The target was the nascent polypeptide-associated complex protein from Euryarchaeota.

Target sequence: MFDQKKMRKLMKRAGVKMTEIEAEEVIIKTPDEEYVFKNPDVAVISAAGQKTFQLSGNYITRRRKKEIPEKDIKLVAERANCTAEEAEKSLREAEGDIAAAILQLTKE

Starting minibinder: SIYERRARRIEELLNRLAPDWRFTYRGVNEEGWPVFLSRKGVVAEVKPENLQRLIDLIEEAIAAQ

This is the structural model for those sequences.
């Protein structure tokens, strides 16, 4: 078994530049979705005053939880005659659909 | 790069020495140094003048196992 201490010693004896990142999780957030890497391989290469990160591994894709614009919350609250908290909850249930959120709040 | 044959040899030897590390030769950095990435999140950047020394040390370590 060749553990990390032995590898470090060997690389130092050989004059090798050795860098480590122990990443448990990496999340790449886009406007619509997230790429979630569990225990990926992450390498940092330093050259010419820049650091470059190389990421590899398996990932899953999941939908981002959208932030609800404050103006949409105000609009729903005004049209449905409700609090901002009620408007925000209704908008989350309606996945950002203003008309559906108002309908939910004004029905019965 | 012009060092590819020795870099592939190093990749092979590292994986014989420490197969759980899963080293991969990734080409050269901006300075022309061969770069090796492991699955343990380790990057090794090897100056060309140290390529043979690294080979010799890995072979020595394998023989000592």
């Amino acid at each position: 078994m060749f553990d990390q201490k032995k590898m470090r010693k060997l690389m130092k004896r050989a004059g090798v530049k050795m860098t480590e990142i122990e990443a448990e999780e990496v999340i790449i957030k886009t406007p619509d979705e997230e790429y979630v890497f569990k225990n990926p391989d992450v390498a940092v290469i330093s050259a010419a005053g820049q650091k470059t990160f190389q990421l590899s591994g398996n990932y899953i894709t999941r939908r981002r939880k959208k932030e609800i614009p404050e103006k949409d919350i105000k609009l729903v609250a005004e049209r449905a005659n409700c609090t901002a908290e009620e408007a925000e909850k209704s908008l989350r249930e309606a996945e950002g659909d203003i008309a559906a959120a108002i309908l939910q709040l004004t029905k019965e | 790069s012009i060092y590819e044959r020795r870099a592939r040899r190093i990749e092979e030897l590292l994986n014989r020495l420490a197969p759980d590390w899963r080293f991969t030769y990734r080409g050269v950095n901006e300075e022309g140094w061969p770069v090796f990435l492991s699955r343990k999140g380790v990057v090794a950047e090897v100056k060309p003048e140290n390529l043979q020394r690294l080979i010799d040390l890995i072979e020595e370590a394998i023989a000592a196992q």

Every structure and every verdict on binding here came from prediction rather than measurement.

## Step 1: N50E/R53Q

We began in the binder's second helix, where N50 and R53 made hydrogen bonds to the target backbone at G15 and R13, respectively. With N50E/R53Q, the prediction was a binder likely looser than the starting design, which remained the current lead. The variant could not be placed reliably on the target. Glutamate cannot donate a hydrogen bond as asparagine does, a possible cause, though the two mutations were not separated.

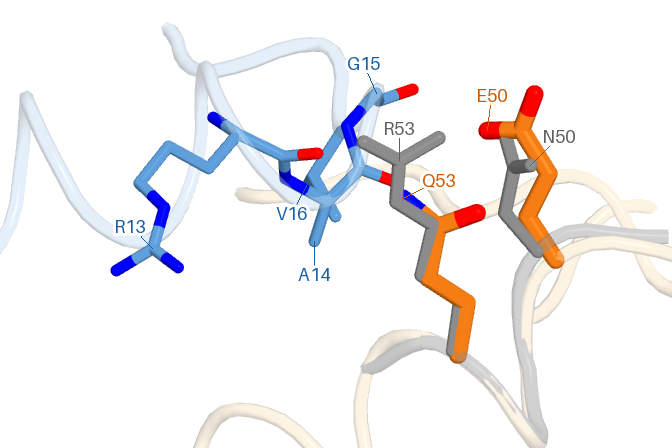
R53Q and N50E laid onto the earlier pose, with old side chains gray, new ones orange and target R13, A14, G15 and V16 blue. These views use one predicted model apiece and draw its polar contacts as dashes; a bond that most other predictions lack is treated as absent in the text.

## Step 2: V42L/V43L

On the binder's third strand, V42 lay against target M18 and E20, while V43 touched A43 and paired backbones with T19. Compared with the current lead, V42L/V43L produced equivalent predicted binding and was dropped. L42 also reached target M11, and L43 kept the pairing while contacting T19, V44 and I45. But binder G41 lost its backbone bond to target I21, perhaps offsetting the extra packing.

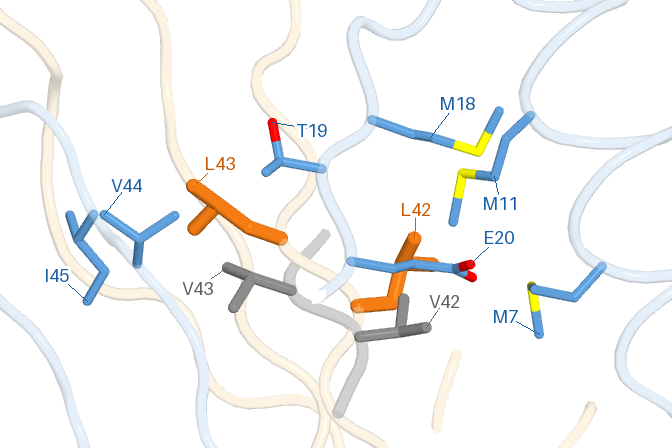
V43L and V42L with target M7, M11, M18, T19, E20, V44 and I45.

## Step 3: A61E

Binder A61, late in the second helix, only grazed target F2 and L10. A61E yielded a binder predicted to match the current lead, so alanine stayed. The glutamate formed a salt bridge with target R13, but binder E60 already offered that arginine a partner, so a second may have added little.

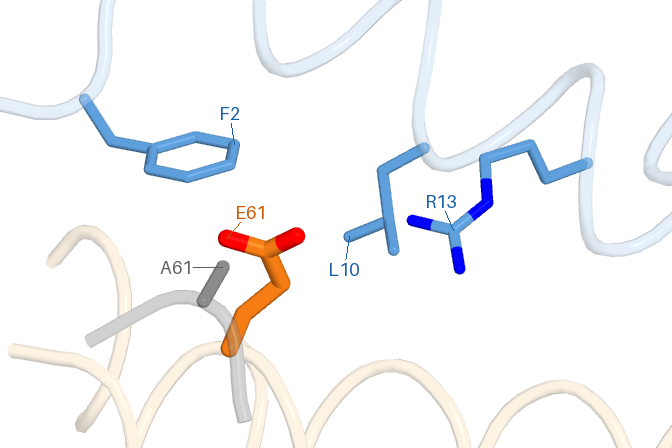
A61E with target F2, L10 and R13.

## Step 4: L17F/R39F

Binder L17, in the first helix, rested against target F2, and loop residue R39 formed a salt bridge with target D41. Introduced into the current lead, L17F/R39F produced no net change in predicted binding and was set aside. F17 met target K6, M7 and L10 instead, while F39 only brushed D41 and S56. Binder W21 lost its hydrogen bond to F2, G41 its bond to I21, and E30 its contact with A47. New aromatic packing may have balanced those losses.

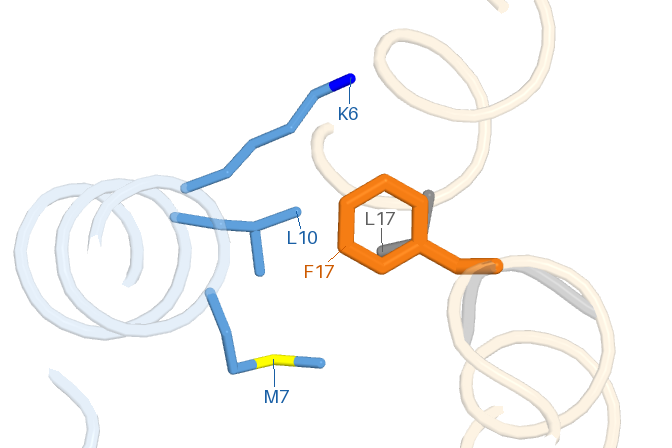
L17F with target K6, M7 and L10, the old binder laid onto the new pose.

## Step 5: L17F/E45F

Here L17F, again replacing the leucine beside target F2, came with E45F on the third strand. Binder E45 had paired backbones with target K17 and lain along its side chain. The model pointed to a binder likely looser than the current lead, and we kept neither mutation. F17 and the surrounding contacts shifted as in step 4, and F45 retained only the backbone bond. Since L17F had been tolerated with another partner, suspicion fell on removing an acid beside the target's lysine.

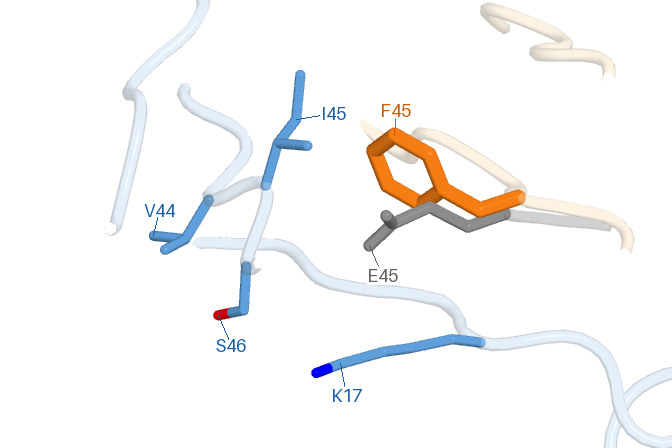
E45F with target K17, V44, I45 and S46.

## Step 6: R53D

R53D reversed the charge of the binder arginine that touched target A14 and bonded to the backbone of R13. Against the current lead, it produced equivalent modelled binding and was not retained. D53 made no lasting contact, so the arginine's interactions seemed dispensable. That made N50E the likelier culprit in step 1, without proving it.

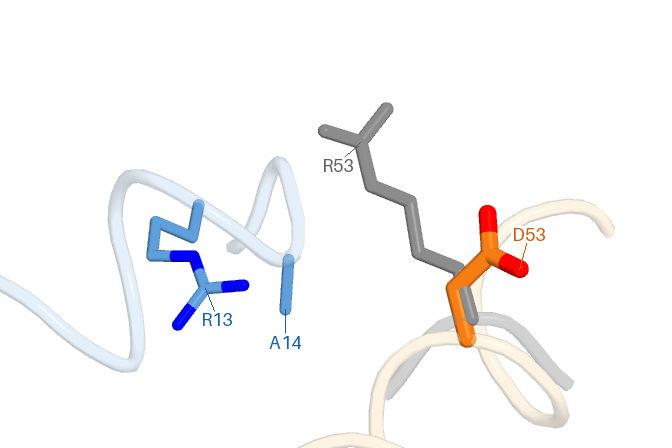
R53D with target R13 and A14.

## Step 7: R39K

R39K kept a positive charge where the binder's loop formed its salt bridge to target D41. It yielded a binder computed to be equivalent to the current lead, which stood. The lysine merely skimmed D41 and S56, suggesting that the bridge had contributed little.

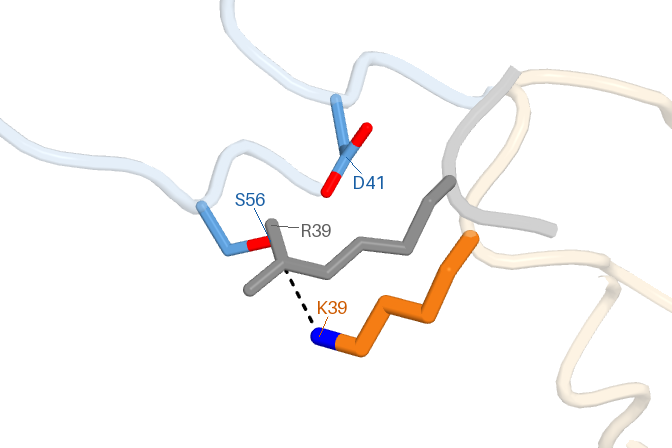
R39K with target D41 and S56.

## Step 8: R26M/R39K

The same replacement of target D41's partner was joined by R26M on the binder's first strand, where arginine had scarcely reached target Q54. In the current lead, R26M/R39K made no net difference to predicted binding and was left behind. M26 settled against target I45, a reasonable nonpolar match, and K39 stayed marginal. Losing binder E30's contact with A47 and G41's bond to I21 may have cancelled any benefit.

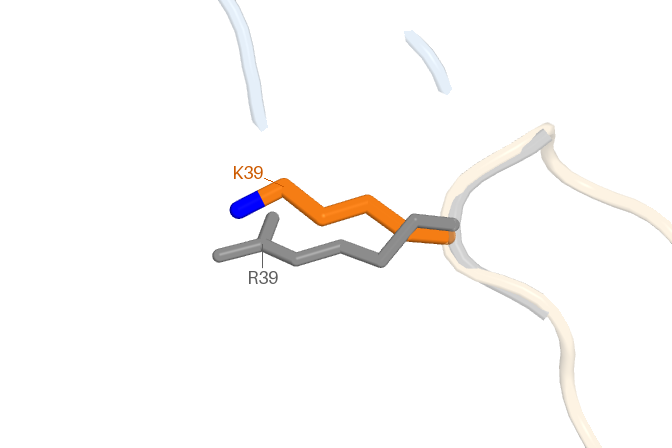
R39K, the old binder laid onto the new pose, with no target residue near enough to draw.

## Step 9: S38G/V43I

Binder S38, on the second strand, had no consistent target contact, while V43 touched target A43 and paired with T19. S38G/V43I gave a binder expected to be on par with the current lead, and was not adopted. G38 remained out of contact, I43 added target V44, and binder K40 gained a backbone hydrogen bond to target D41. As in step 2, the pairing survived, so position 43 seemed to accept several branched, nonpolar side chains.

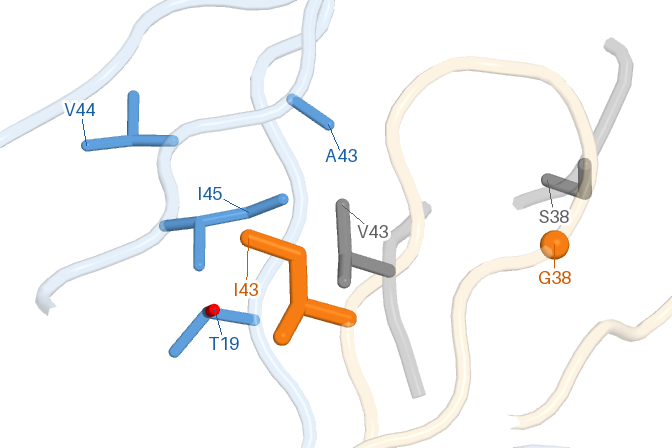
V43I and S38G with target T19, A43, V44 and I45.

## Step 10: R39N/L54Y

This step changed binder R39, the partner of target D41, and L54, which sat in the second helix against target A14 and V16. Relative to the current lead, R39N/L54Y produced looser predicted binding and was discarded. No dependable binding arrangement emerged. Position 39 had tolerated other replacements, so the likelier explanation was that a large, polar-tipped tyrosine fitted poorly into leucine's nonpolar site.

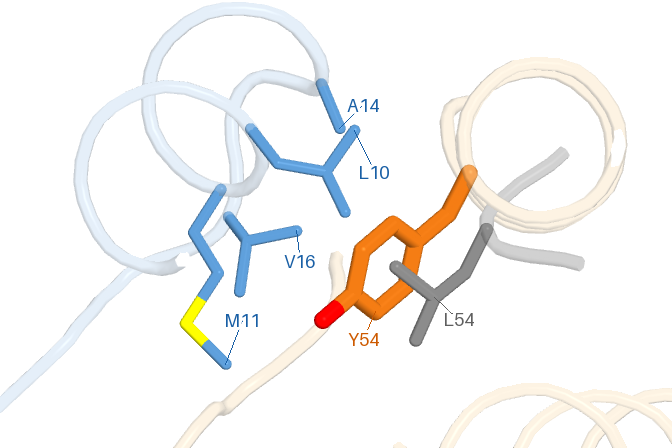
L54Y with target L10, M11, A14 and V16.

## Step 11: L17Y/W21F

Binder L17 touched target F2, and loop residue W21 bonded to the F2 backbone while contacting Q4, M7 and M18. L17Y/W21F yielded a looser binder in the prediction, leaving the current lead in place. Y17 contacted target F2, M7 and L10, and binder L14 reached M7. F21 touched F2, Q4 and M7 but lost M18 and the hydrogen bond, and binder G41's bond to I21 went too. Tryptophan's reach may have mattered, since the F2 bond had also vanished in step 4 without a net penalty, but neither mutation was isolated.

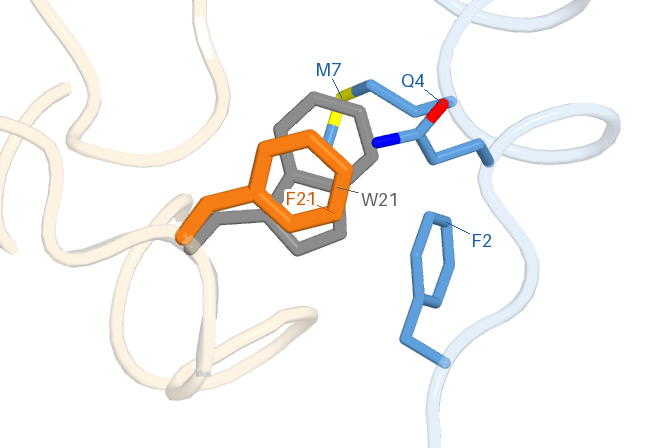
W21F with target F2, Q4 and M7, the old binder laid onto the new pose.

## Step 12: N29F/E45M

Binder N29, on the first strand, made no persistent contact, whereas E45 ran alongside target K17. Introduced into the current lead, N29F/E45M produced a predicted loss in binding and was rejected. F29 hardly reached target Q54. M45 kept its backbone bond but turned from K17 toward I45 and A47, and binder E30, G41 and V42 each lost a contact. This echoed step 5, hinting that glutamate suited the lysine better than a nonpolar residue did.

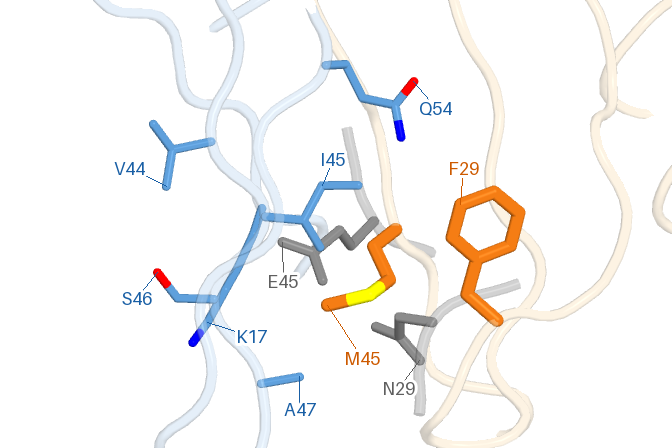
E45M and N29F with target K17, V44, I45, S46, A47 and Q54.

## Step 13: R39F/A44L

R39F again removed the partner of target D41, this time with A44L on the binder's third strand, where alanine touched only target M11. The prediction was a binder likely tighter than the current lead, and this variant took its place. L44 spanned target M11, V16 and M18, while F39 lay against Q54 and made a backbone hydrogen bond to S56. Binder L54 took over L14's contact with M11, and the E30 contact with A47 and G41 bond to I21 disappeared. Leucine plausibly filled a hydrophobic hollow too large for alanine, though the credit belonged to the pair.

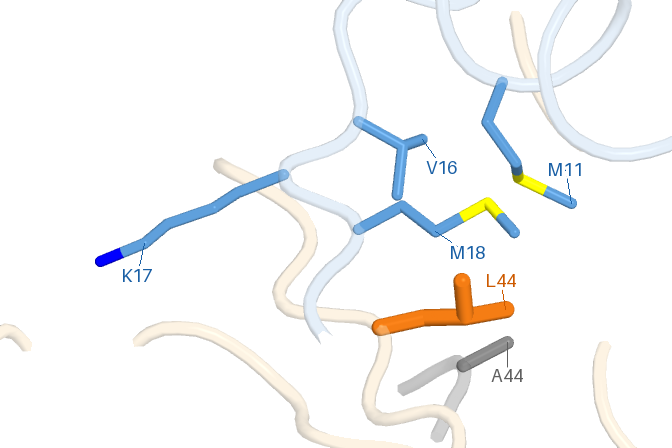
A44L with target M11, V16, K17 and M18.

## Step 14: R26F/L57A

In the current lead, binder R26 now leaned on target I45, and L57, in the second helix, touched target R13 and A14. By comparison, R26F/L57A produced tighter predicted binding and was carried forward. F26 held the I45 contact, A57 only grazed target L10 and A14, and binder E30 reached target S46. An aromatic ring may have suited isoleucine better than arginine did, or alanine may have let the helix settle. The contacts could not distinguish these explanations.

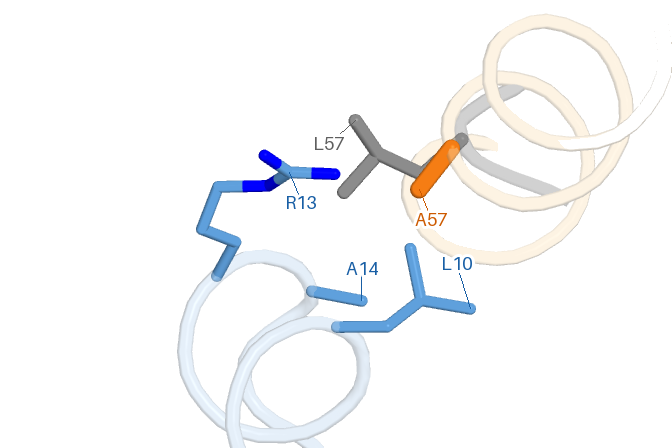
L57A with target L10, R13 and A14.

## Step 15: I58V

Binder I58, in the second helix, was at the very edge of contact with target L10. I58V yielded a binder modelled as equivalent to the current lead, so isoleucine stayed. Valine was just as peripheral, although binder A61 now met L10. One carbon fewer apparently mattered little here.

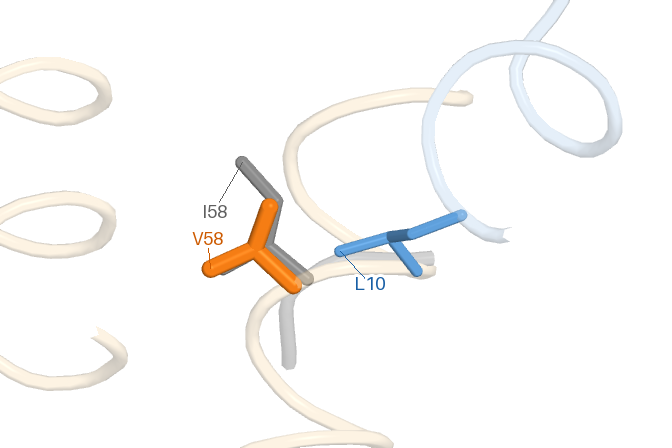
I58V with target L10.

## Step 16: R53K

Binder R53 still bonded to the backbone of target R13 and touched A14. Placed in the current lead, R53K brought no net change in predicted binding and was not kept. Lysine reproduced both interactions, while binder E30 traded its contact with S46 for a hydrogen bond to the A48 backbone. Together with step 6, this suggested a permissive position.

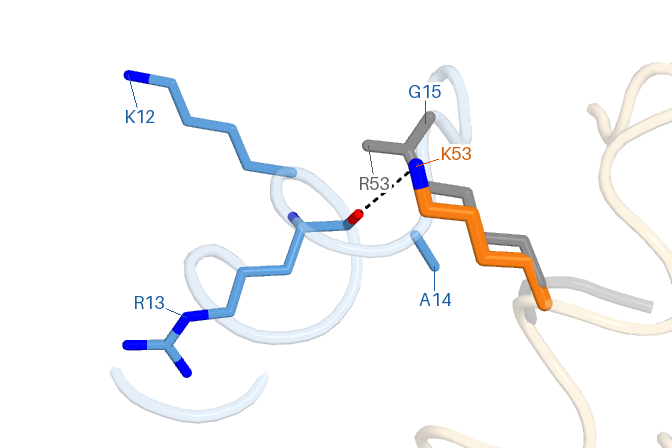
R53K with target K12, R13, A14 and G15.

## Step 17: L37S

Binder L37, on the second strand, by now rested against target I45. L37S gave a binder predicted to be tighter than the current lead, and replaced it. Serine still touched I45 and added a hydrogen bond to target Q54. Binder V28 paired backbones with target A48, V35 moved from I45 to A47, F39 again lay against Q54, and E30 let go of S46. The smaller, polar side chain probably let the two sheets sit closer while giving the glutamine a partner.

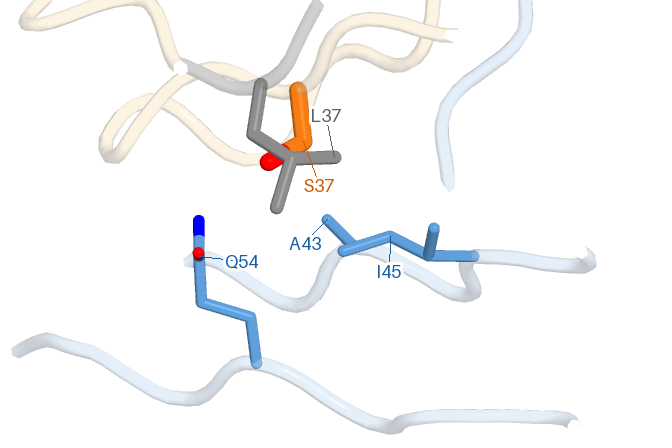
L37S with target A43, I45 and Q54.

## The resulting design

The best design overall was R26F/L37S/R39F/A44L/L57A, predicted to bind far better than the start, with a confidently modelled interface.

Its sequence: SIYERRARRIEELLNRLAPDWRFTYFGVNEEGWPVFSSFKGVVLEVKPENLQRLIDAIEEAIAAQ

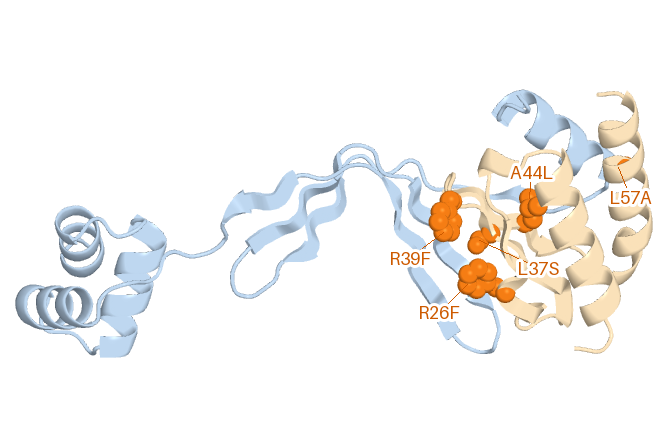
The whole final complex, with the target pale blue, the binder pale orange and side chains differing from the start as orange spheres.

## What this target wanted

The predictions favored a binder strand paired with the target's exposed strand edge, through binder V43 to T19 and E45 to K17. Position 43 accepted valine, leucine or isoleucine. Glutamate looked preferable at 45, where it ended in a salt bridge with target K17. Beside this strand, the target's M11, A14, V16 and M18 called for aliphatic side chains, supplied by binder V42, L44, V46 and L54. Binder L17, A18, W21 and F23 covered the region of target F2 and M7, and N50 bonded to the G15 backbone.

Across the target's sheet, the predictions favored binder F26 against I45, F39 against Q54, and a small hydrogen-bonding residue at 37. Of the retained mutations, only L37S was tested alone. Binder positions 53, 58 and 61 tolerated the single changes tried, and salt bridges to target D41 or an extra one to R13 offered little.

The predictions argued against nonpolar residues at binder position 45, tyrosine at 54, glutamate at 50 and replacing W21 with phenylalanine. Each of those warnings rested on paired mutations, and so remained an inference.